User: The target is a bacterial acylphosphatase, and the binder is a 124-residue nanobody.

Target sequence: MQRVKLTVHGRVQGVGYRYHTQQQAQQLGLVGYVQNQSDGTVEIVAEGDAAAIQQLLSWTQQGPPAARVERVESEALAAGQPFSAFEISK

Starting design: DVQLVESGGGLVQPGGSLRLSCAASGRTFSRRSMGWFRQAPGKEREFIGAIGRNEILVYYAVSEKGRFTISRDNSKNTLYLQMNSLRPEDTAVYYCAASRIETFRMREGDVDYWGQGTLVTVSS

A model of the two together, with the target as the first chain:
Amino acid sequence: MQRVKLTVHGRVQGVGYRYHTQQQAQQLGLVGYVQNQSDGTVEIVAEGDAAAIQQLLSWTQQGPPAARVERVESEALAAGQPFSAFEISK
Amino acid sequence: DVQLVESGGGLVQPGGSLRLSCAASGRTFSRRSMGWFRQAPGKEREFIGAIGRNEILVYYAVSEKGRFTISRDNSKNTLYLQMNSLRPEDTAVYYCAASRIETFRMREGDVDYWGQGTLVTVSS
């Protein structure tokens, strides 16, 4: 069980990124959230199996068809508040 | 096949910035995940972060608190570490590392090639 924070840079807001991230994370059995940031990035916090997190990381580099991902920064997080689902956060 | 040479280390005051470079020789730099480690006096070598082959995915260890940025330029066979808001506890020898294993956390056992290290001293 691992928790990571991702920051996705590029043309990544307004392109369905959060919606598709939620779908991917739910299919992988991950919990956490995805959120647009005021600086134009997308923040993802994901918790679950290391293999599932690795698969999410692979997907985030491409994103949905309308996105142009320039950079994905990943940071391991310490254990924290539990999540019960993977949700889009505003 | 790959030789790694770090540069850019030196003495800097707290709050300052440094940019470390790692020049790679050899024909396979662009096919490798690259990473930075550091070793402070009397401590075990510590993973700082890594960047994937395609320059997009970057992994950071928790301890650096967003002060460091890793990038690479595959056309110049060069890996970079931008360090900002430096503190005395950042004093260490910084090592460039190369691996064929793509992972969100590079371990010492995953490293195929190490650089010689460059010393960073943060002192007032």

How does this design sit on the target?

Model: Its CDR2 runs alongside a target strand, with binder Ile56, Val58 and framework Tyr60 making backbone hydrogen bonds to target Val72 and Ser74. On a neighbouring target helix, Gln61 hydrogen-bonds with binder Asn54, while target Leu57 meets the binder's own Leu57 and its CDR3 residue Phe104. Numbering is sequential along each chain. All structures and binding outcomes here are computational predictions, not experimental measurements.

User: Is Ile56Val/Phe104Leu expected to increase the binder's affinity for the target?

Model: No; a decrease is expected, so the start remains the current lead. Binder Ile56 lies against target Gln61, Glu70 and Arg71, and binder Phe104 against target Leu57. Both mutations trim hydrophobic surface, which may loosen the fit, but the variant cannot be placed reliably and neither mutation can be singled out.

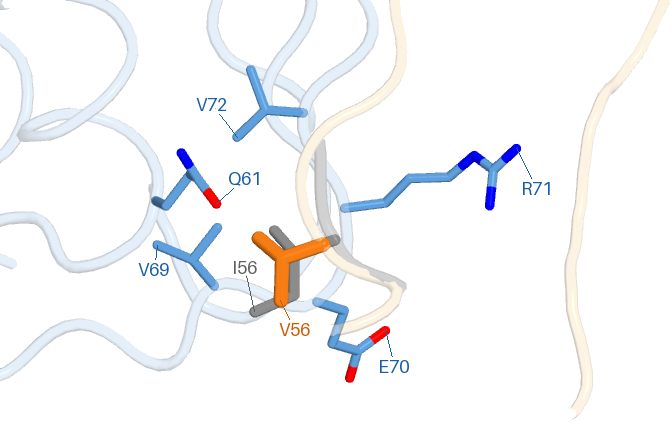
Ile56Val laid onto the starting pose near target Gln61, Glu70 and Arg71, with the old side chain gray, the new one orange and target residues blue. Each close-up shows one of several predicted models, with close polar atoms joined by dashes; the text goes by what most predictions agree on, which may be fewer bonds.

User: Any binding benefit from Tyr59His?

Model: Yes, a large predicted benefit, and this becomes the current lead. In CDR2, tyrosine simply rests on target Ser74, whereas histidine hydrogen-bonds to it and also contacts Glu75. Binder Tyr60 gains a backbone bond to target Ala76, and CDR3 adds contacts with target Ala50 and Gln54. The smaller polar ring may let the strands pair further.

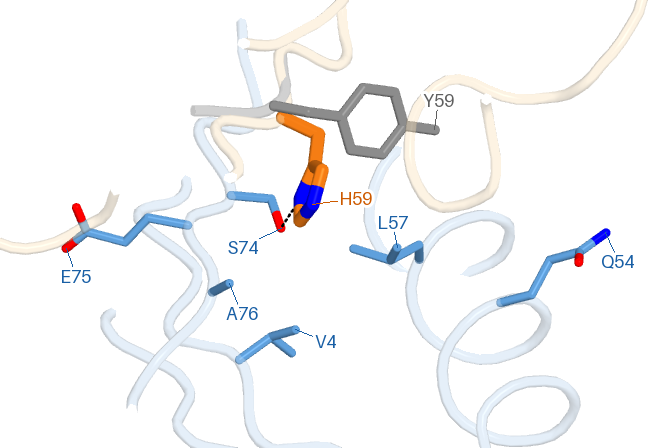
Tyr59His beside target Ser74, Glu75 and Ala76.

User: Does Phe104Leu alone do anything to binding at all?

Model: Yes, it greatly weakens predicted binding. In the current lead, this CDR3 ring covers target Gln2, Val4, Ala50, Ile53, Gln54 and Leu57. Leucine probably cannot fill that broad, largely hydrophobic patch, though its placement is too uncertain to tell. Phe104 stays.

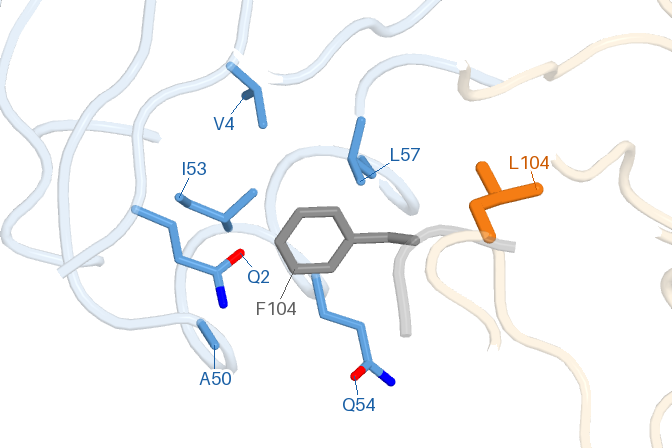
Phe104Leu laid onto the current lead's pose, among target Val4, Ala50, Ile53, Gln54 and Leu57.

User: What is the expected binding outcome of Glu55Gly?

Model: Probably improved binding, and the mutation is carried forward. This CDR2 glutamate has no stable target contact, and glycine only grazes target Arg71, so contacts do not explain the gain. Glycine may ease the loop's turn, or shedding a negative charge may help near the target's acidic strand.

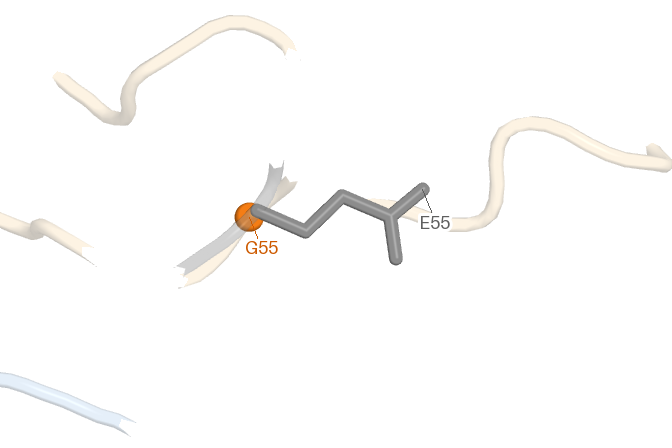
Glu55Gly, with no target residue near enough to draw.

User: Is Gly55Tyr/His59Thr expected to increase affinity?

Model: No; a large decrease is expected, and the current lead stands. Binder Tyr55 finds no lasting partner. Thr59 still touches target Ser74 but lacks histidine's hydrogen bond and its reach to target Glu75 and Ala76. Binder Phe104 also loses target Leu57. Threonine may be too short, although replacing the flexible glycine could contribute.

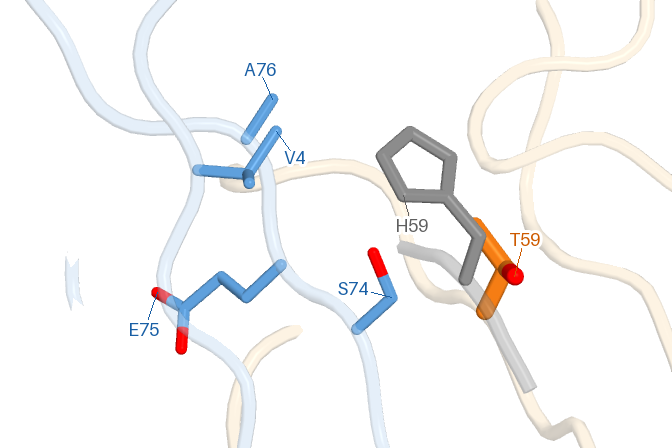
His59Thr beside target Ser74, Glu75 and Ala76.

User: Any binding benefit from His59Tyr?

Model: None. It's a predicted liability, so histidine stays. The restored tyrosine only brushes target Val4, Ser74 and Ala76, and histidine's hydrogen bond to Ser74 disappears. Binder Val58 gains a backbone bond to that serine, apparently too little to compensate.

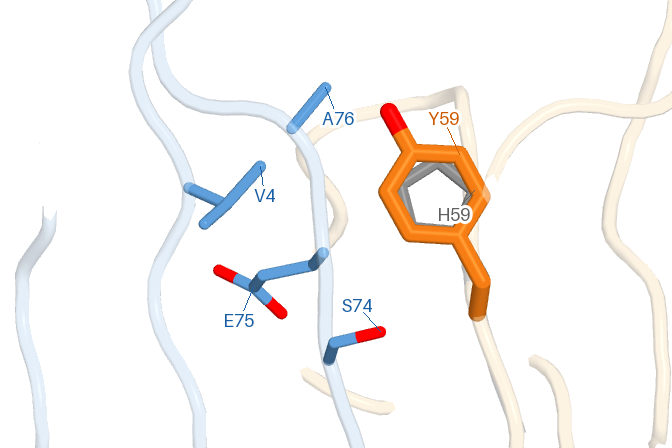
His59Tyr near target Val4, Ser74 and Ala76.

User: Does Ile56Lys/Thr103Tyr do anything to binding?

Model: Yes, it strengthens modelled binding, and both mutations join the current lead. Binder Lys56 keeps the contact with target Gln61 and the backbone pairing with Val72, while trading packing on target Arg71 for a hydrogen bond to the Val69 backbone. Its long, amine-tipped chain suits reaching a carbonyl. In CDR3, Tyr103 lies against target Gln54, to which threonine makes a hydrogen bond. Either mutation could supply the gain.

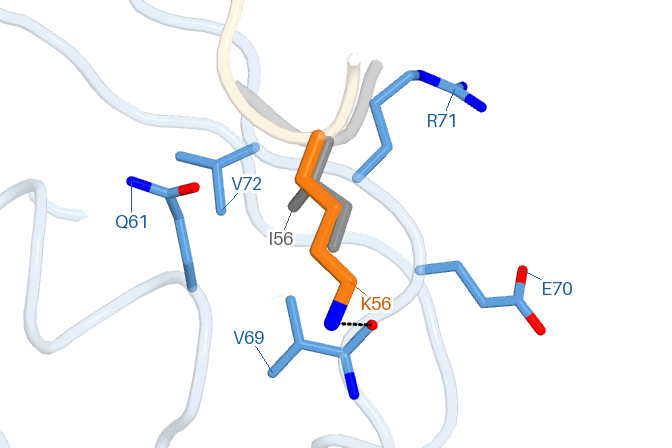
Ile56Lys near target Gln61, Val69, Arg71 and Val72.

User: What is the expected binding outcome of Val58Gln?

Model: Probably much diminished binding, so valine stays. Glutamine keeps this CDR2 position's backbone bonds but leans on target Arg71 instead of Glu73. Further along, binder Tyr60 loses its bond to target Ala76, and framework Val62 leaves target Ala76 and Leu77. Despite a new salt bridge from binder Lys65 to target Glu75, the pairing seems to fray without valine, whose beta-branched shape favors strands.

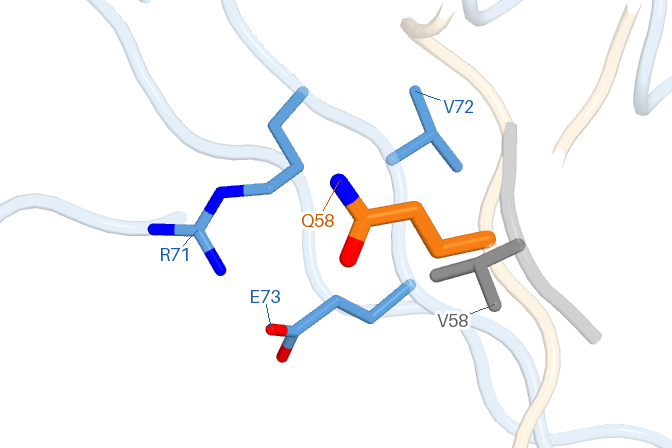
Val58Gln opposite target Arg71, Val72 and Glu73.

User: Is Leu57Asp/Tyr103Ile expected to raise affinity?

Model: No; a steep drop is expected, and neither mutation is kept. Binder Leu57 nestles against target Leu57, Gln61 and Val72, and binder Tyr103 against target Gln54. Burying aspartate's charge in leucine's greasy site is plausibly costly, but the variant has no dependable structure and the two effects cannot be separated.

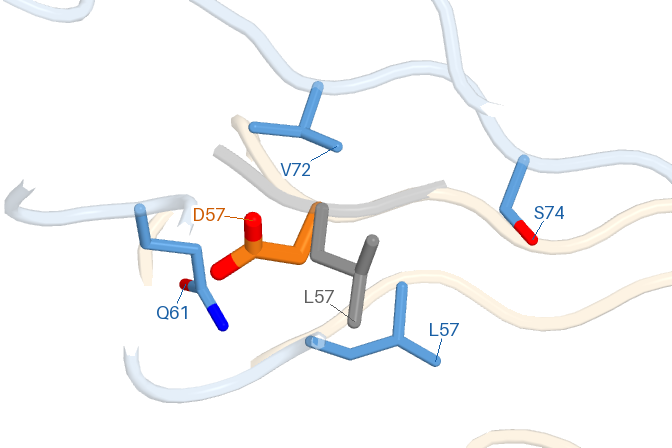
Leu57Asp laid onto the current lead's pose, near target Leu57, Gln61 and Val72.

User: Any binding benefit from Arg32Tyr?

Model: No benefit and no harm are predicted, so the current lead is unchanged. Neither side chain at this CDR1 position steadily engages the target, which probably explains why exchanging a charge for a ring matters little.

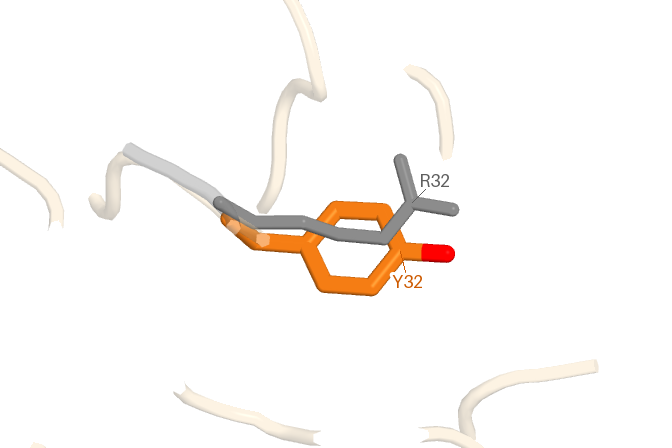
Arg32Tyr, with no target residue close enough to show.

User: Does Val58Leu do anything to binding at all?

Model: Yes, it sharply weakens predicted binding and is not kept. Binder Val58 touches target Glu73 while its backbone pairs with target Val72 and Ser74. The leucine variant cannot be positioned with confidence. Since both residues are hydrophobic, valine's compact, strand-favoring shape may be what counts.

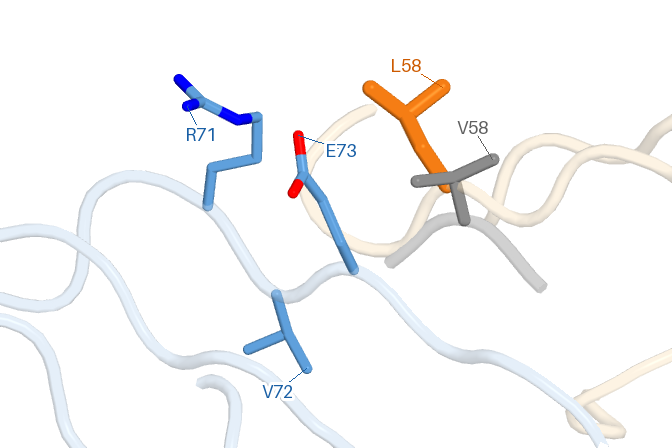
Val58Leu opposite target Arg71, Val72 and Glu73.

User: What is the expected binding outcome of Tyr103Asn?

Model: Probably unchanged binding, and the current lead keeps tyrosine. Its ring rests on target Gln54, which asparagine hardly reaches, so that packing looks dispensable. This hints that binder Lys56 matters more in the earlier pair, without establishing it.

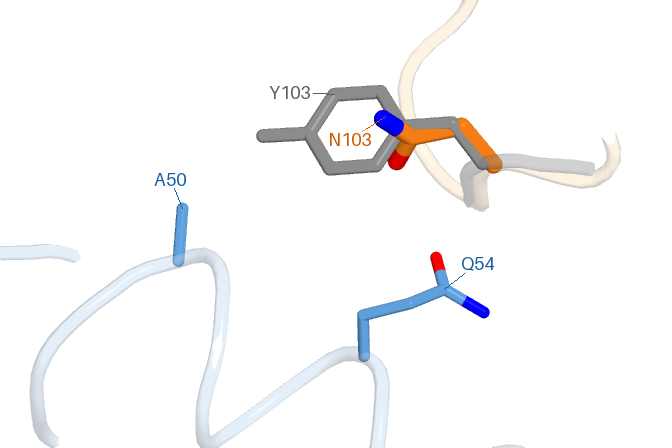
Tyr103Asn near target Ala50 and Gln54.

User: Is His59Tyr/Arg107Asn expected to increase affinity?

Model: No; a large decrease is expected, so both are set aside. Tyrosine contacts target Ser74 and Glu75 without histidine's hydrogen bond, and binder Tyr60 loses its pairing with target Ala76. Position 107, in CDR3, has no consistent target contact either way. His59Tyr is unfavorable alone in an earlier background, but Arg107Asn may add an indirect cost.

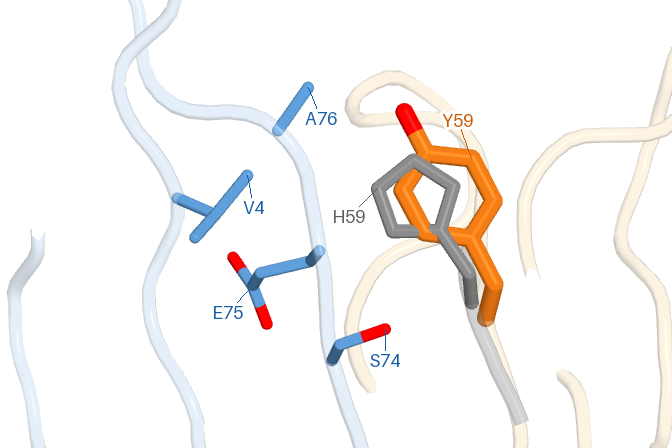
His59Tyr beside target Ser74, Glu75 and Ala76.

User: Any binding benefit from Glu102Asp?

Model: None. It's computed to be a liability, and glutamate stays. This CDR3 residue only skims target Gln54, while the shorter aspartate keeps the charge and makes a backbone hydrogen bond to it. The contacts do not account for the decline.

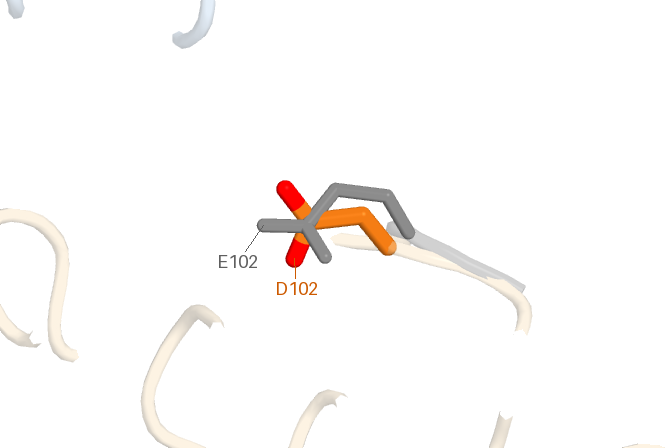
Glu102Asp, with no target residue within drawing range.

User: Does Leu57Val do anything to binding?

Model: Yes, it weakens predicted binding, so leucine is retained. Valine at this CDR2 position still meets target Gln61 and Val72 but no longer target Leu57, and binder Tyr103 loses target Gln54. Leucine's extra length seems necessary to span the target's strand and helix fully.

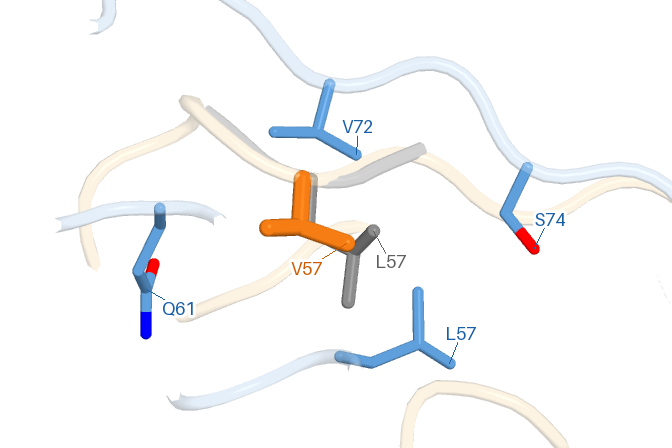
Leu57Val facing target Leu57, Gln61 and Val72.

User: What is the expected binding outcome of Val58Arg/His59Ser?

Model: Probably greatly diminished binding, leaving the current lead in place. Binder Arg58 keeps the backbone pairing but exchanges valine's contact with target Glu73 for a place beside the likewise positive Arg71. Binder Ser59 touches only target Ser74, without histidine's hydrogen bond. Bonds from binder Lys56 to target Val69 and binder Tyr60 to target Ala76 also vanish. Repulsion and lost packing may both contribute.

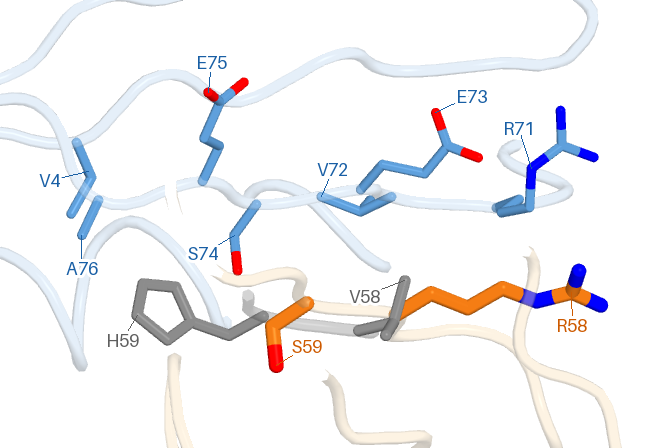
Val58Arg/His59Ser along the target strand from Arg71 to Ala76.

User: Which design comes out best overall?

Model: The one carrying Glu55Gly/Ile56Lys/Tyr59His/Thr103Tyr. It is predicted to bind far better than the start, and its interface is modelled with confidence.

Final design: DVQLVESGGGLVQPGGSLRLSCAASGRTFSRRSMGWFRQAPGKEREFIGAIGRNGKLVHYAVSEKGRFTISRDNSKNTLYLQMNSLRPEDTAVYYCAASRIEYFRMREGDVDYWGQGTLVTVSS

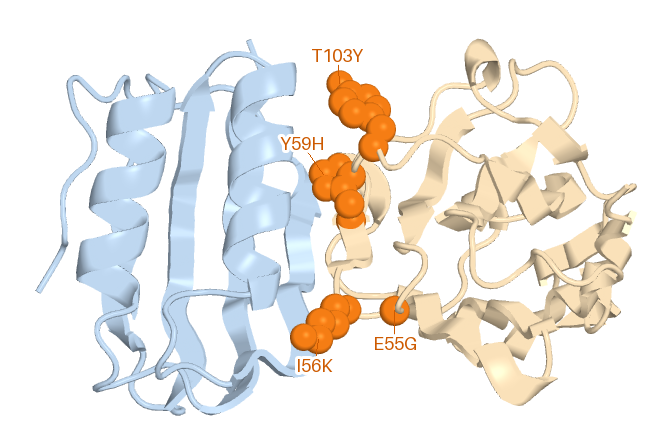
The whole final complex, with the target pale blue, the binder pale orange and side chains that differ from the start as orange spheres.

User: What does this target want from a binder?

Model: The predictions favor a binder strand whose positions 56, 58 and 60 pair with the backbone of target Val72, Ser74 and Ala76. Along it, they prefer compact valine at 58 and histidine at 59, which combines packing with a hydrogen bond to target Ser74. Against the target helix, they favor hydrophobic groups with enough reach: leucine at binder position 57 and phenylalanine at 104. Glycine suits 55, and lysine fits 56, though its support comes from a paired mutation. Binder positions 32 and 103 appear more forgiving.

They argue against shrinking binder Leu57 or Phe104, lengthening Val58, replacing His59 or shortening Glu102. Paired mutations also suggest avoiding a negative charge against target Leu57 and a positive one at binder position 58, beside target Arg71.